A binder to this helical site on the antitoxin Xre/MbcA/ParS-like toxin-binding domain-containing protein from Xanthomonadaceae faced a mixed chemical problem. It had to cover aliphatic and aromatic side chains while accommodating the charged and hydroxyl groups beside them, which are costly to take out of water without a partner.

Target sequence: MKYGIVRQIANLAFQLDDNPEHVYRWITDEHVPALGDRRPIELIWEDQGELVLSFLSDLIGRNAPSTASSAGCDHSKRVSSPDIPQTQRAPSLA

Starting nanobody (VHH) sequence: QVQLVESGGGVVQTGDSLMLSCTVSGHISSISNMGWFRQTPRKQREFVAAILELFDGTIYGNSVKGRFTVSRDNAKNMVYLRMNSLKPEDTAVYFCAVSESLSGAIRNPDIWDYWGQGTQVTVSS

Co-folded model of the target and the binder:
Amino acid sequence: MKYGIVRQIANLAFQLDDNPEHVYRWITDEHVPALGDRRPIELIWEDQGELVLSFLSDLIGRNAPSTASSAGCDHSKRVSSPDIPQTQRAPSLA
Amino acid sequence: QVQLVESGGGVVQTGDSLMLSCTVSGHISSISNMGWFRQTPRKQREFVAAILELFDGTIYGNSVKGRFTVSRDNAKNMVYLRMNSLKPEDTAVYFCAVSESLSGAIRNPDIWDYWGQGTQVTVSS
């Protein structure tokens, strides 16, 4: 279901950015280096929306405040840069 | 092939509420956005609100945020604009629009494919 995959992608993207316009622009217009410099909407059209889901799931895992990362204030400032690979986060979906 | 008909416009007083309706008929793609623009004489159409098909998200123009609500009824193929706390500067012709192009430039009237003929809203002081 193409409709279902788009909604799942949007729901994950909303965990990173709760602005509907930012999420919409990201899905339709943003070329994502980690996805082969493709736009999420292109992957969805080609029945490869699961790649977009995996990308977002990974970003959410890295950015989630976690009790296991309680030193996150200091460490996450420095760690968010080095722990994010050359693969870019969604550009803050902004 | 797509037709849009706005209704619900009229003359109201400052502070009043008004709801506009737009009936969408004809064949549109399953992925489309529906929205509202407004225009005063000698100005370009101003973005008011949109509801995004991809995830039912809503986007509002800065001047109406917090006062207007866009919604849709998929069973009736209608889109609504609830306008609360109306001000004289909300006086305009309001247009319903549909976009089948999935461009991120949602605030730009040029990416919208189908337009209604408009309904006048006049807000007296």

All structures and outcomes described here were computed, and none was measured by experiment. Residues are numbered sequentially along each chain, without an antibody numbering scheme.

In the starting model, the binder's CDR2 loop laid Leu52, Leu54 and Phe55 against the target's nonpolar surface, while CDR3 made hydrogen bonds through its backbone. Binder Asp56 and Arg107 formed salt bridges with target Arg7 and Glu21, respectively. Each variant was made from the best design so far, called the parent, and compared with it.

## Variant 1: positions 55 and 104

Changing phenylalanine 55 to leucine and glycine 104 to aspartate was predicted to impair binding severely. Phe55 had rested against target Ala10, Phe14, Pro20, Val23 and Tyr24, and the Gly104 backbone had hydrogen-bonded to target Arg25, Thr28 and Asp29. The variant could not be placed reliably and was discarded. Lost nonpolar surface or repulsion from Asp29 may have contributed.

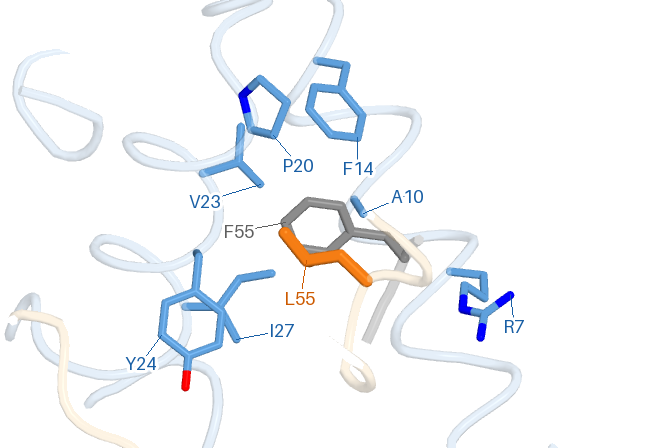
Phenylalanine 55 to leucine is shown near target Ala10, Phe14 and Tyr24, with the old side chain gray, the new one orange and target residues blue. In every panel, a dashed line is a polar contact in that particular model; the text goes by what most predictions agree on, which may be fewer bonds.

## Variant 2: position 104

Glycine 104 to valine was computed to be strongly unfavorable, and the parent stayed. No dependable arrangement of the complex emerged. A branched side chain probably hindered the close approach or loop shape that had let the backbone bond to target Arg25, Thr28 and Asp29.

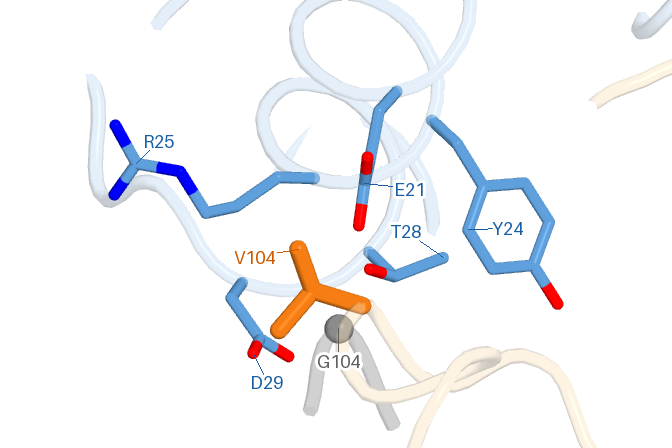
Glycine 104 to valine is shown beside target Arg25, Thr28 and Asp29.

## Variant 3: position 52

Leucine 52 to aspartate was predicted to destabilize the complex greatly and was dropped. Leucine had lain against target Tyr24, and although the variant's geometry was uncertain, a strongly hydrated carboxylate was likely a poor partner for that ring.

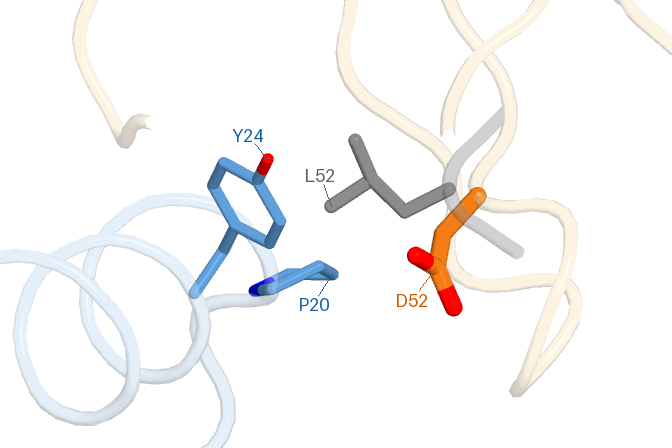
Leucine 52 to aspartate is overlaid on the parent's pose near target Pro20 and Tyr24.

## Variant 4: position 54

For leucine 54 to proline, the predicted effect was negative, so the parent was retained. Leu54 had touched target Val6 and Tyr24, but the new contacts could not be established. Proline's shorter reach and constrained backbone were both plausible causes.

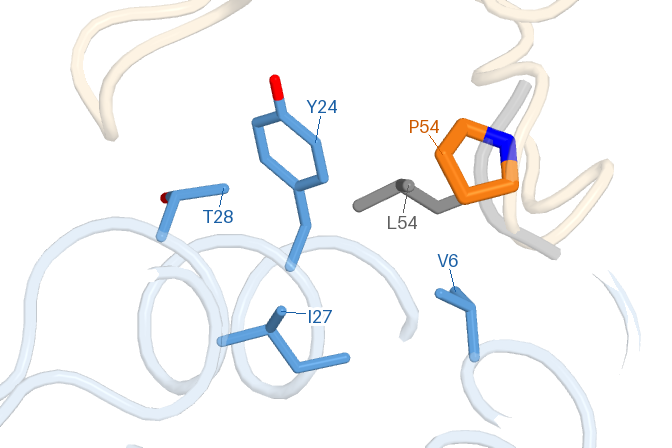
Leucine 54 to proline is overlaid on the parent's pose near target Val6, Tyr24 and Ile27.

## Variant 5: positions 33 and 104

Asparagine 33 to glycine, together with glycine 104 to alanine, was predicted to diminish binding. The first change removed a CDR1 side chain that had hydrogen-bonded to target Tyr24, and the second added a methyl group where CDR3 met target Arg25, Thr28 and Asp29. Either could have mattered, and the modelled complex was too uncertain to interpret. Neither was kept.

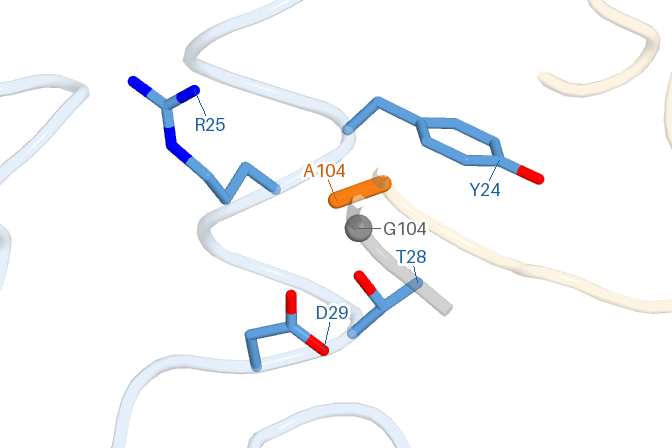
Glycine 104 to alanine appears with target Tyr24, Arg25, Thr28 and Asp29.

## Variant 6: position 53

Glutamate 53 to phenylalanine was predicted to boost binding greatly, and this variant became the parent. Glutamate had hydrogen-bonded to target Tyr3, whereas phenylalanine found no lasting partner. Binder Leu54 gained contact with target Ile27, but the backbone bonds from Ser103 to target Tyr24 and from Gly104 to target Thr28 disappeared. These contacts did not explain so large a gain. Removing a charge beside the nonpolar patch, or altering the loop's preferred shape, may have helped.

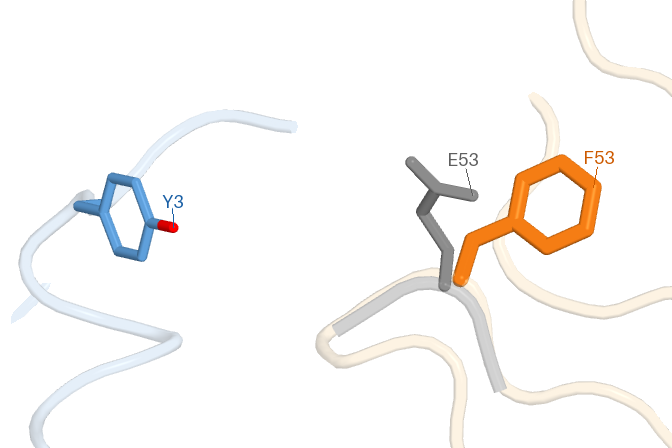
Glutamate 53 to phenylalanine is shown with target Tyr3.

## Variant 7: positions 55 and 102

Phenylalanine 55 to isoleucine and leucine 102 to asparagine were together predicted to improve binding, and both were carried forward. Ile55 still met target Ala10, Phe14, Pro20, Val23 and Tyr24, though it gave up the parent's contact with Ile27 and backbone bond to Arg7. Leu102 had touched target Ile41 and Trp45; Asn102 kept Ile41 and both lay against and hydrogen-bonded to Tyr24.

The backbone bonds from Ser103 to target Tyr24 and Gly104 to target Thr28 returned, while binder Ile106 left Tyr24. A fuller polar network may have outweighed the lost packing, but neither change could be credited alone.

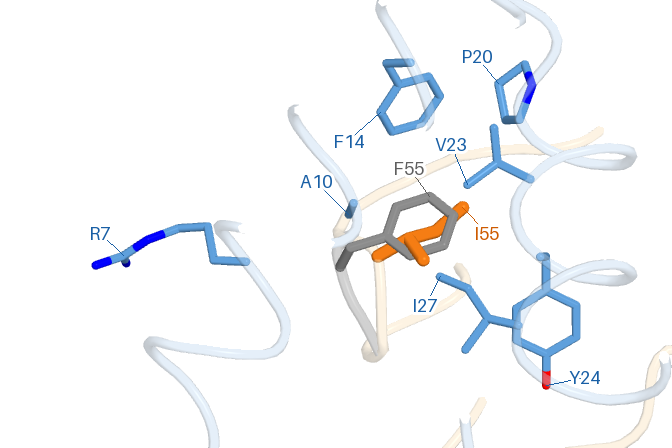
Phenylalanine 55 to isoleucine is shown among target Ala10, Phe14, Pro20, Val23 and Tyr24.

## Variant 8: positions 55 and 102

Returning isoleucine 55 to phenylalanine while changing asparagine 102 to tyrosine was computed to be unfavorable. Phe55 regained target Ile27, and binder Ile106 regained Tyr24. Tyr102, however, lay against target Thr28 and Trp45, and neither it nor Ser103 hydrogen-bonded to Tyr24. The added packing apparently did not repay the polar losses, and the parent stood.

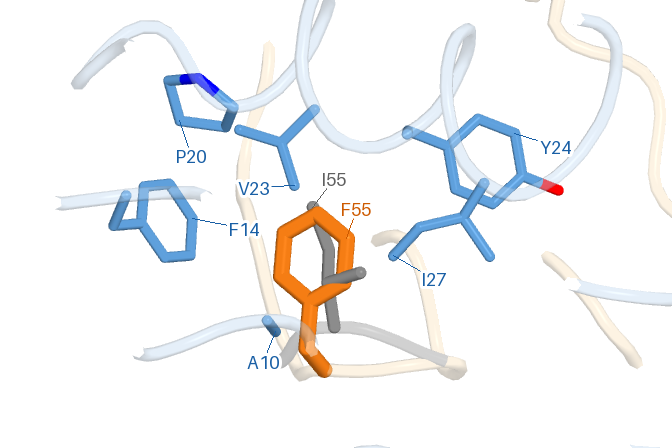
Isoleucine 55 to phenylalanine appears with target Ala10, Phe14, Tyr24 and Ile27.

## Variant 9: position 104

Glycine 104 to tyrosine was predicted to impair binding and was not adopted. The ring settled against target Arg25 and Asp29, but the backbone hydrogen bonds to Thr28 and Asp29 were lost. Because this large residue could still be accommodated, bulk alone seemed a weaker explanation for the preference for glycine than backbone geometry.

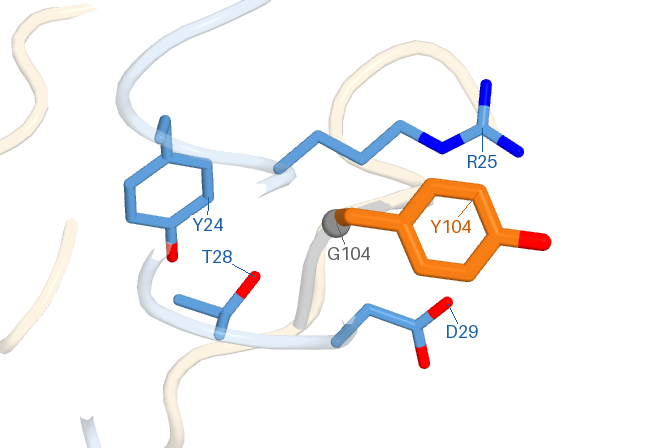
Glycine 104 to tyrosine is drawn beside target Arg25, Thr28 and Asp29.

## Variant 10: positions 57 and 101

Glycine 57 to serine, with serine 101 to valine, was predicted to stabilize the complex, giving a new parent. Ser57 reached target Pro20, where glycine had made no persistent contact, while residue 101 only grazed target Tyr24 before and after. Binder Asp56 added packing against target Arg7, and Ile55 lost target Val23. The gain may have come from the new CDR2 contacts or from an indirect effect of valine on CDR3.

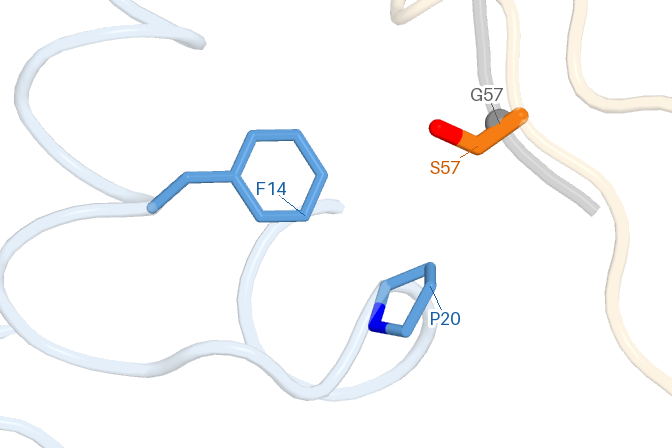
Glycine 57 to serine is shown near target Phe14 and Pro20.

## Variant 11: positions 52 and 58

The predicted effect of leucine 52 to arginine plus threonine 58 to asparagine was strongly negative, and both were rejected. No trustworthy placement was found. Leu52 had rested on target Tyr24, whereas Thr58 had only brushed Pro20. The result was consistent with the earlier cost of a charge at position 52, although the change at 58 could also have contributed.

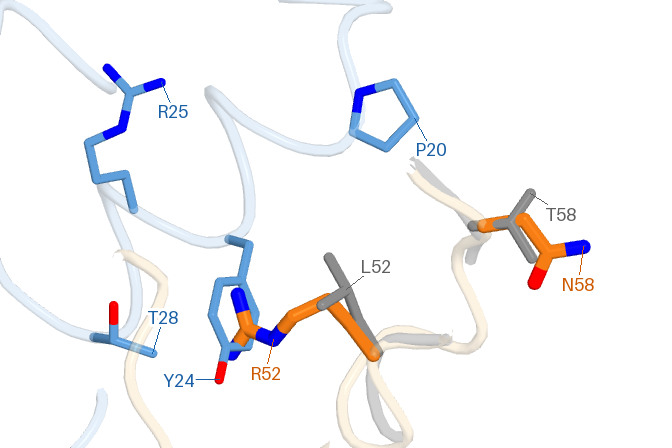
Leucine 52 to arginine and threonine 58 to asparagine are overlaid on the parent's pose near target Pro20 and Tyr24.

## Variant 12: positions 58 and 104

Threonine 58 to tryptophan and glycine 104 to arginine were predicted to diminish binding sharply, leaving the parent in place. The binder's position was again unresolved. Disruption of the Gly104 backbone bonds to target Thr28 and Asp29 would fit the earlier variants, but a bulky indole near target Pro20 was another possible cause.

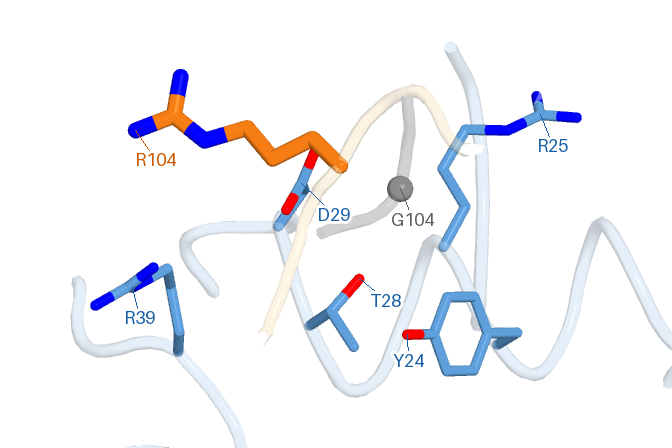
Glycine 104 to arginine is overlaid on the parent's pose near target Arg25, Thr28, Asp29 and Arg39.

## Variant 13: positions 55 and 102

Isoleucine 55 to valine with asparagine 102 to valine was computed to be unfavorable and was set aside. The shorter Val55 no longer reached target Pro20. Val102, whose side chain cannot form hydrogen bonds, exchanged target Tyr24 and Ile41 for Thr28 and Trp45. New contacts from Leu54 to target Ile27 and Ile41, and a Gly104 backbone bond to target Arg25, apparently did not compensate.

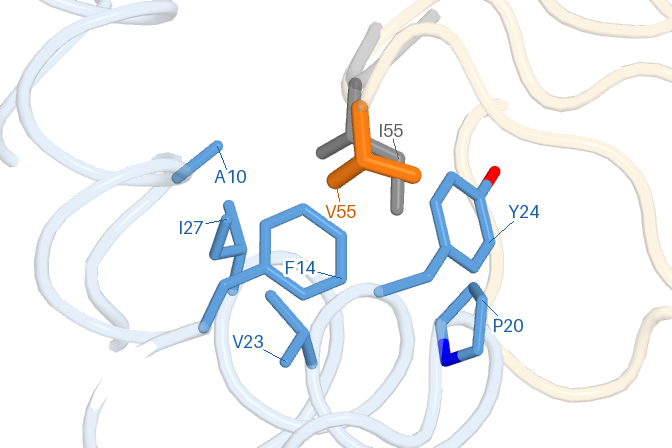
Isoleucine 55 to valine appears among target Ala10, Phe14, Pro20 and Tyr24.

## Variant 14: position 55

Isoleucine 55 to leucine was predicted to destabilize the complex severely, so isoleucine stayed. The binder shifted, taking residue 55 from target Ala10, Phe14, Pro20 and Tyr24 to Asp17, Val23 and Trp26. Binder Asp56 lost its packing and salt bridge with target Arg7, and Ile59 lost target Pro20. Since the two side chains are isomers, the position of the branch probably mattered more than hydrophobicity.

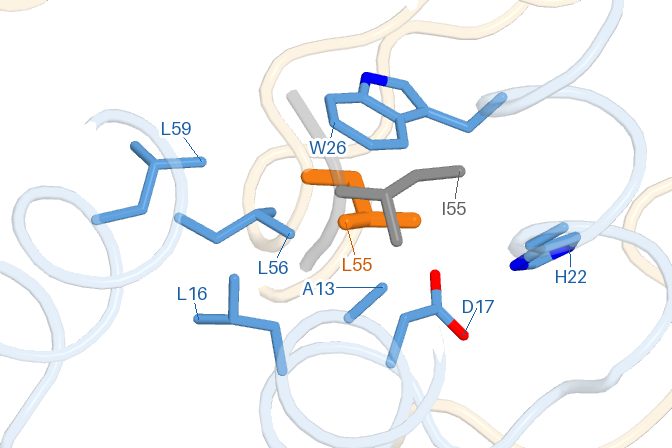
Isoleucine 55 to leucine is shown near target Asp17, His22 and Trp26, with the parent laid onto the new pose.

## Variant 15: position 102

Asparagine 102 to phenylalanine was predicted to impair binding and was not retained. The ring met target Met1 and Trp45 in place of Tyr24 and Ile41. The hydrogen bonds from binder residues 102 and 103 to Tyr24 vanished, as did the Asp56 salt bridge to target Arg7. This single change supported the inference that a small polar residue at 102 helped organize the interface.

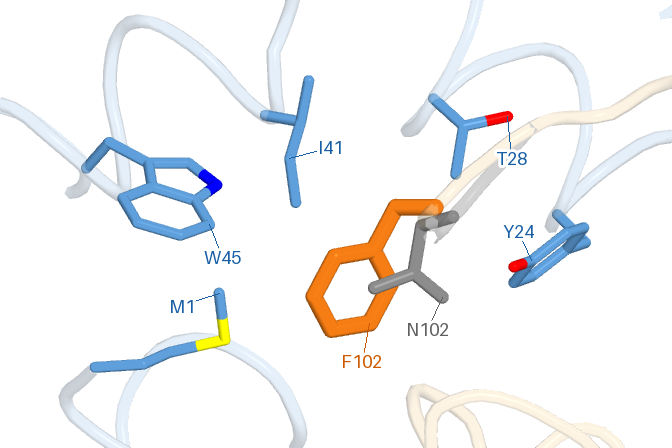
Asparagine 102 to phenylalanine is drawn with target Met1, Tyr24, Ile41 and Trp45.

## Variant 16: positions 59 and 103

Isoleucine 59 to valine and serine 103 to asparagine were computed to be roughly neutral, and the parent was kept. Val59 preserved the contacts with target Pro20 and Glu21, and Asn103 preserved the backbone bond to Tyr24. New packing of binder Ile106 against target Glu21 and Tyr24 may have offset the loss of the Asp56 salt bridge to target Arg7.

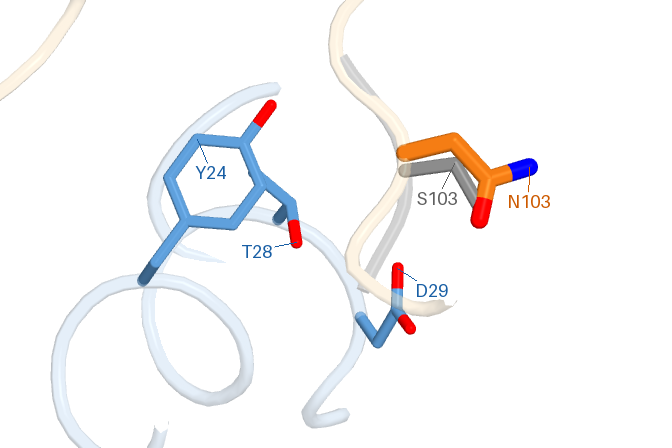
Serine 103 to asparagine is shown beside target Tyr24, Thr28 and Asp29.

## Variant 17: positions 52 and 103

For leucine 52 to phenylalanine with serine 103 to tyrosine, the predicted effect was strongly negative, and neither was adopted. Phe52 extended beyond target Tyr24 to Pro20 and Glu21, but Tyr103 lost the backbone bond and only skimmed Tyr24, Thr28 and Asp29. Binder Asp56 parted from target Arg7, and Leu54 replaced Asn102 against target Ile41. One or both rings may have pushed the loops out of register.

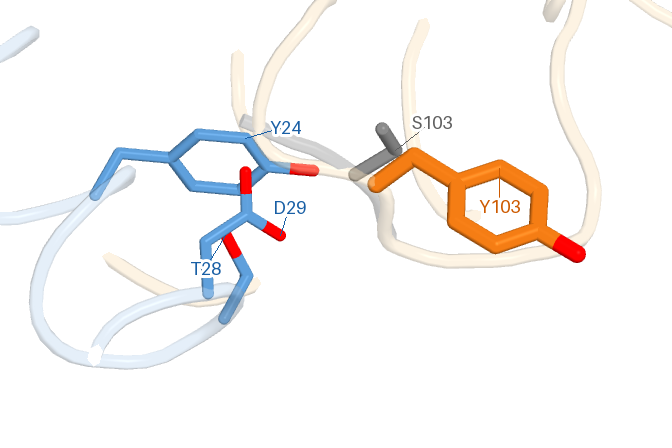
Serine 103 to tyrosine appears with target Tyr24, Thr28 and Asp29.

## What the target favored

The best design was variant 10, which was predicted to bind far better than the starting nanobody. It carried glutamate 53 to phenylalanine, phenylalanine 55 to isoleucine, glycine 57 to serine, serine 101 to valine and leucine 102 to asparagine, and its interface was modelled with confidence.

Final sequence: QVQLVESGGGVVQTGDSLMLSCTVSGHISSISNMGWFRQTPRKQREFVAAILFLIDSTIYGNSVKGRFTVSRDNAKNMVYLRMNSLKPEDTAVYFCAVSEVNSGAIRNPDIWDYWGQGTQVTVSS

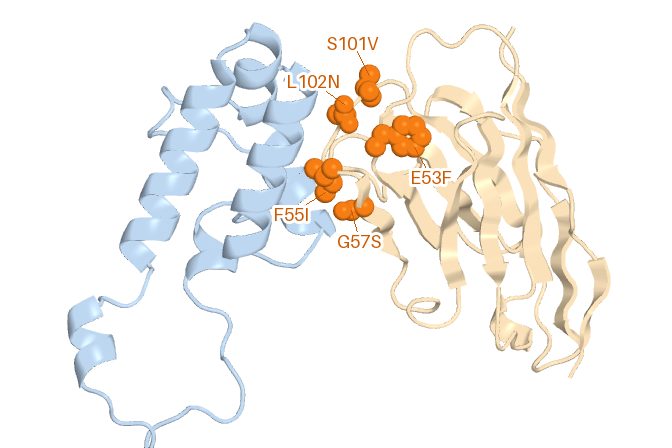
The final complex is shown with the target pale blue, the binder pale orange and the side chains that differ from the start as orange spheres.

The predictions favored a binder that surrounded target Tyr24 with both kinds of chemistry: aliphatic packing from Leu52, Leu54 and Ile55, and hydrogen bonds from Asn33, Asn102 and the backbone of residue 103. Ile55 also covered target Ala10, Phe14 and Pro20, while glycine at 104 brought the backbone to target Thr28 and Asp29. Binder Asp56 and Arg107 complemented the charges of target Arg7 and Glu21. Phenylalanine was strongly preferred over glutamate at 53 despite lacking a steady contact, and Ser57 and Val101 were favored as a pair.

The predictions argued against every replacement tried for Gly104, and against a charge at 52, proline at 54 and leucine at 55. Variants that exchanged Asn102 for an aromatic or nonpolar residue were also disfavored, as were rings at 52 and 103 together. Overall, the models favored well-fitted side chains and an intact polar network around Tyr24 over additional nonpolar contact.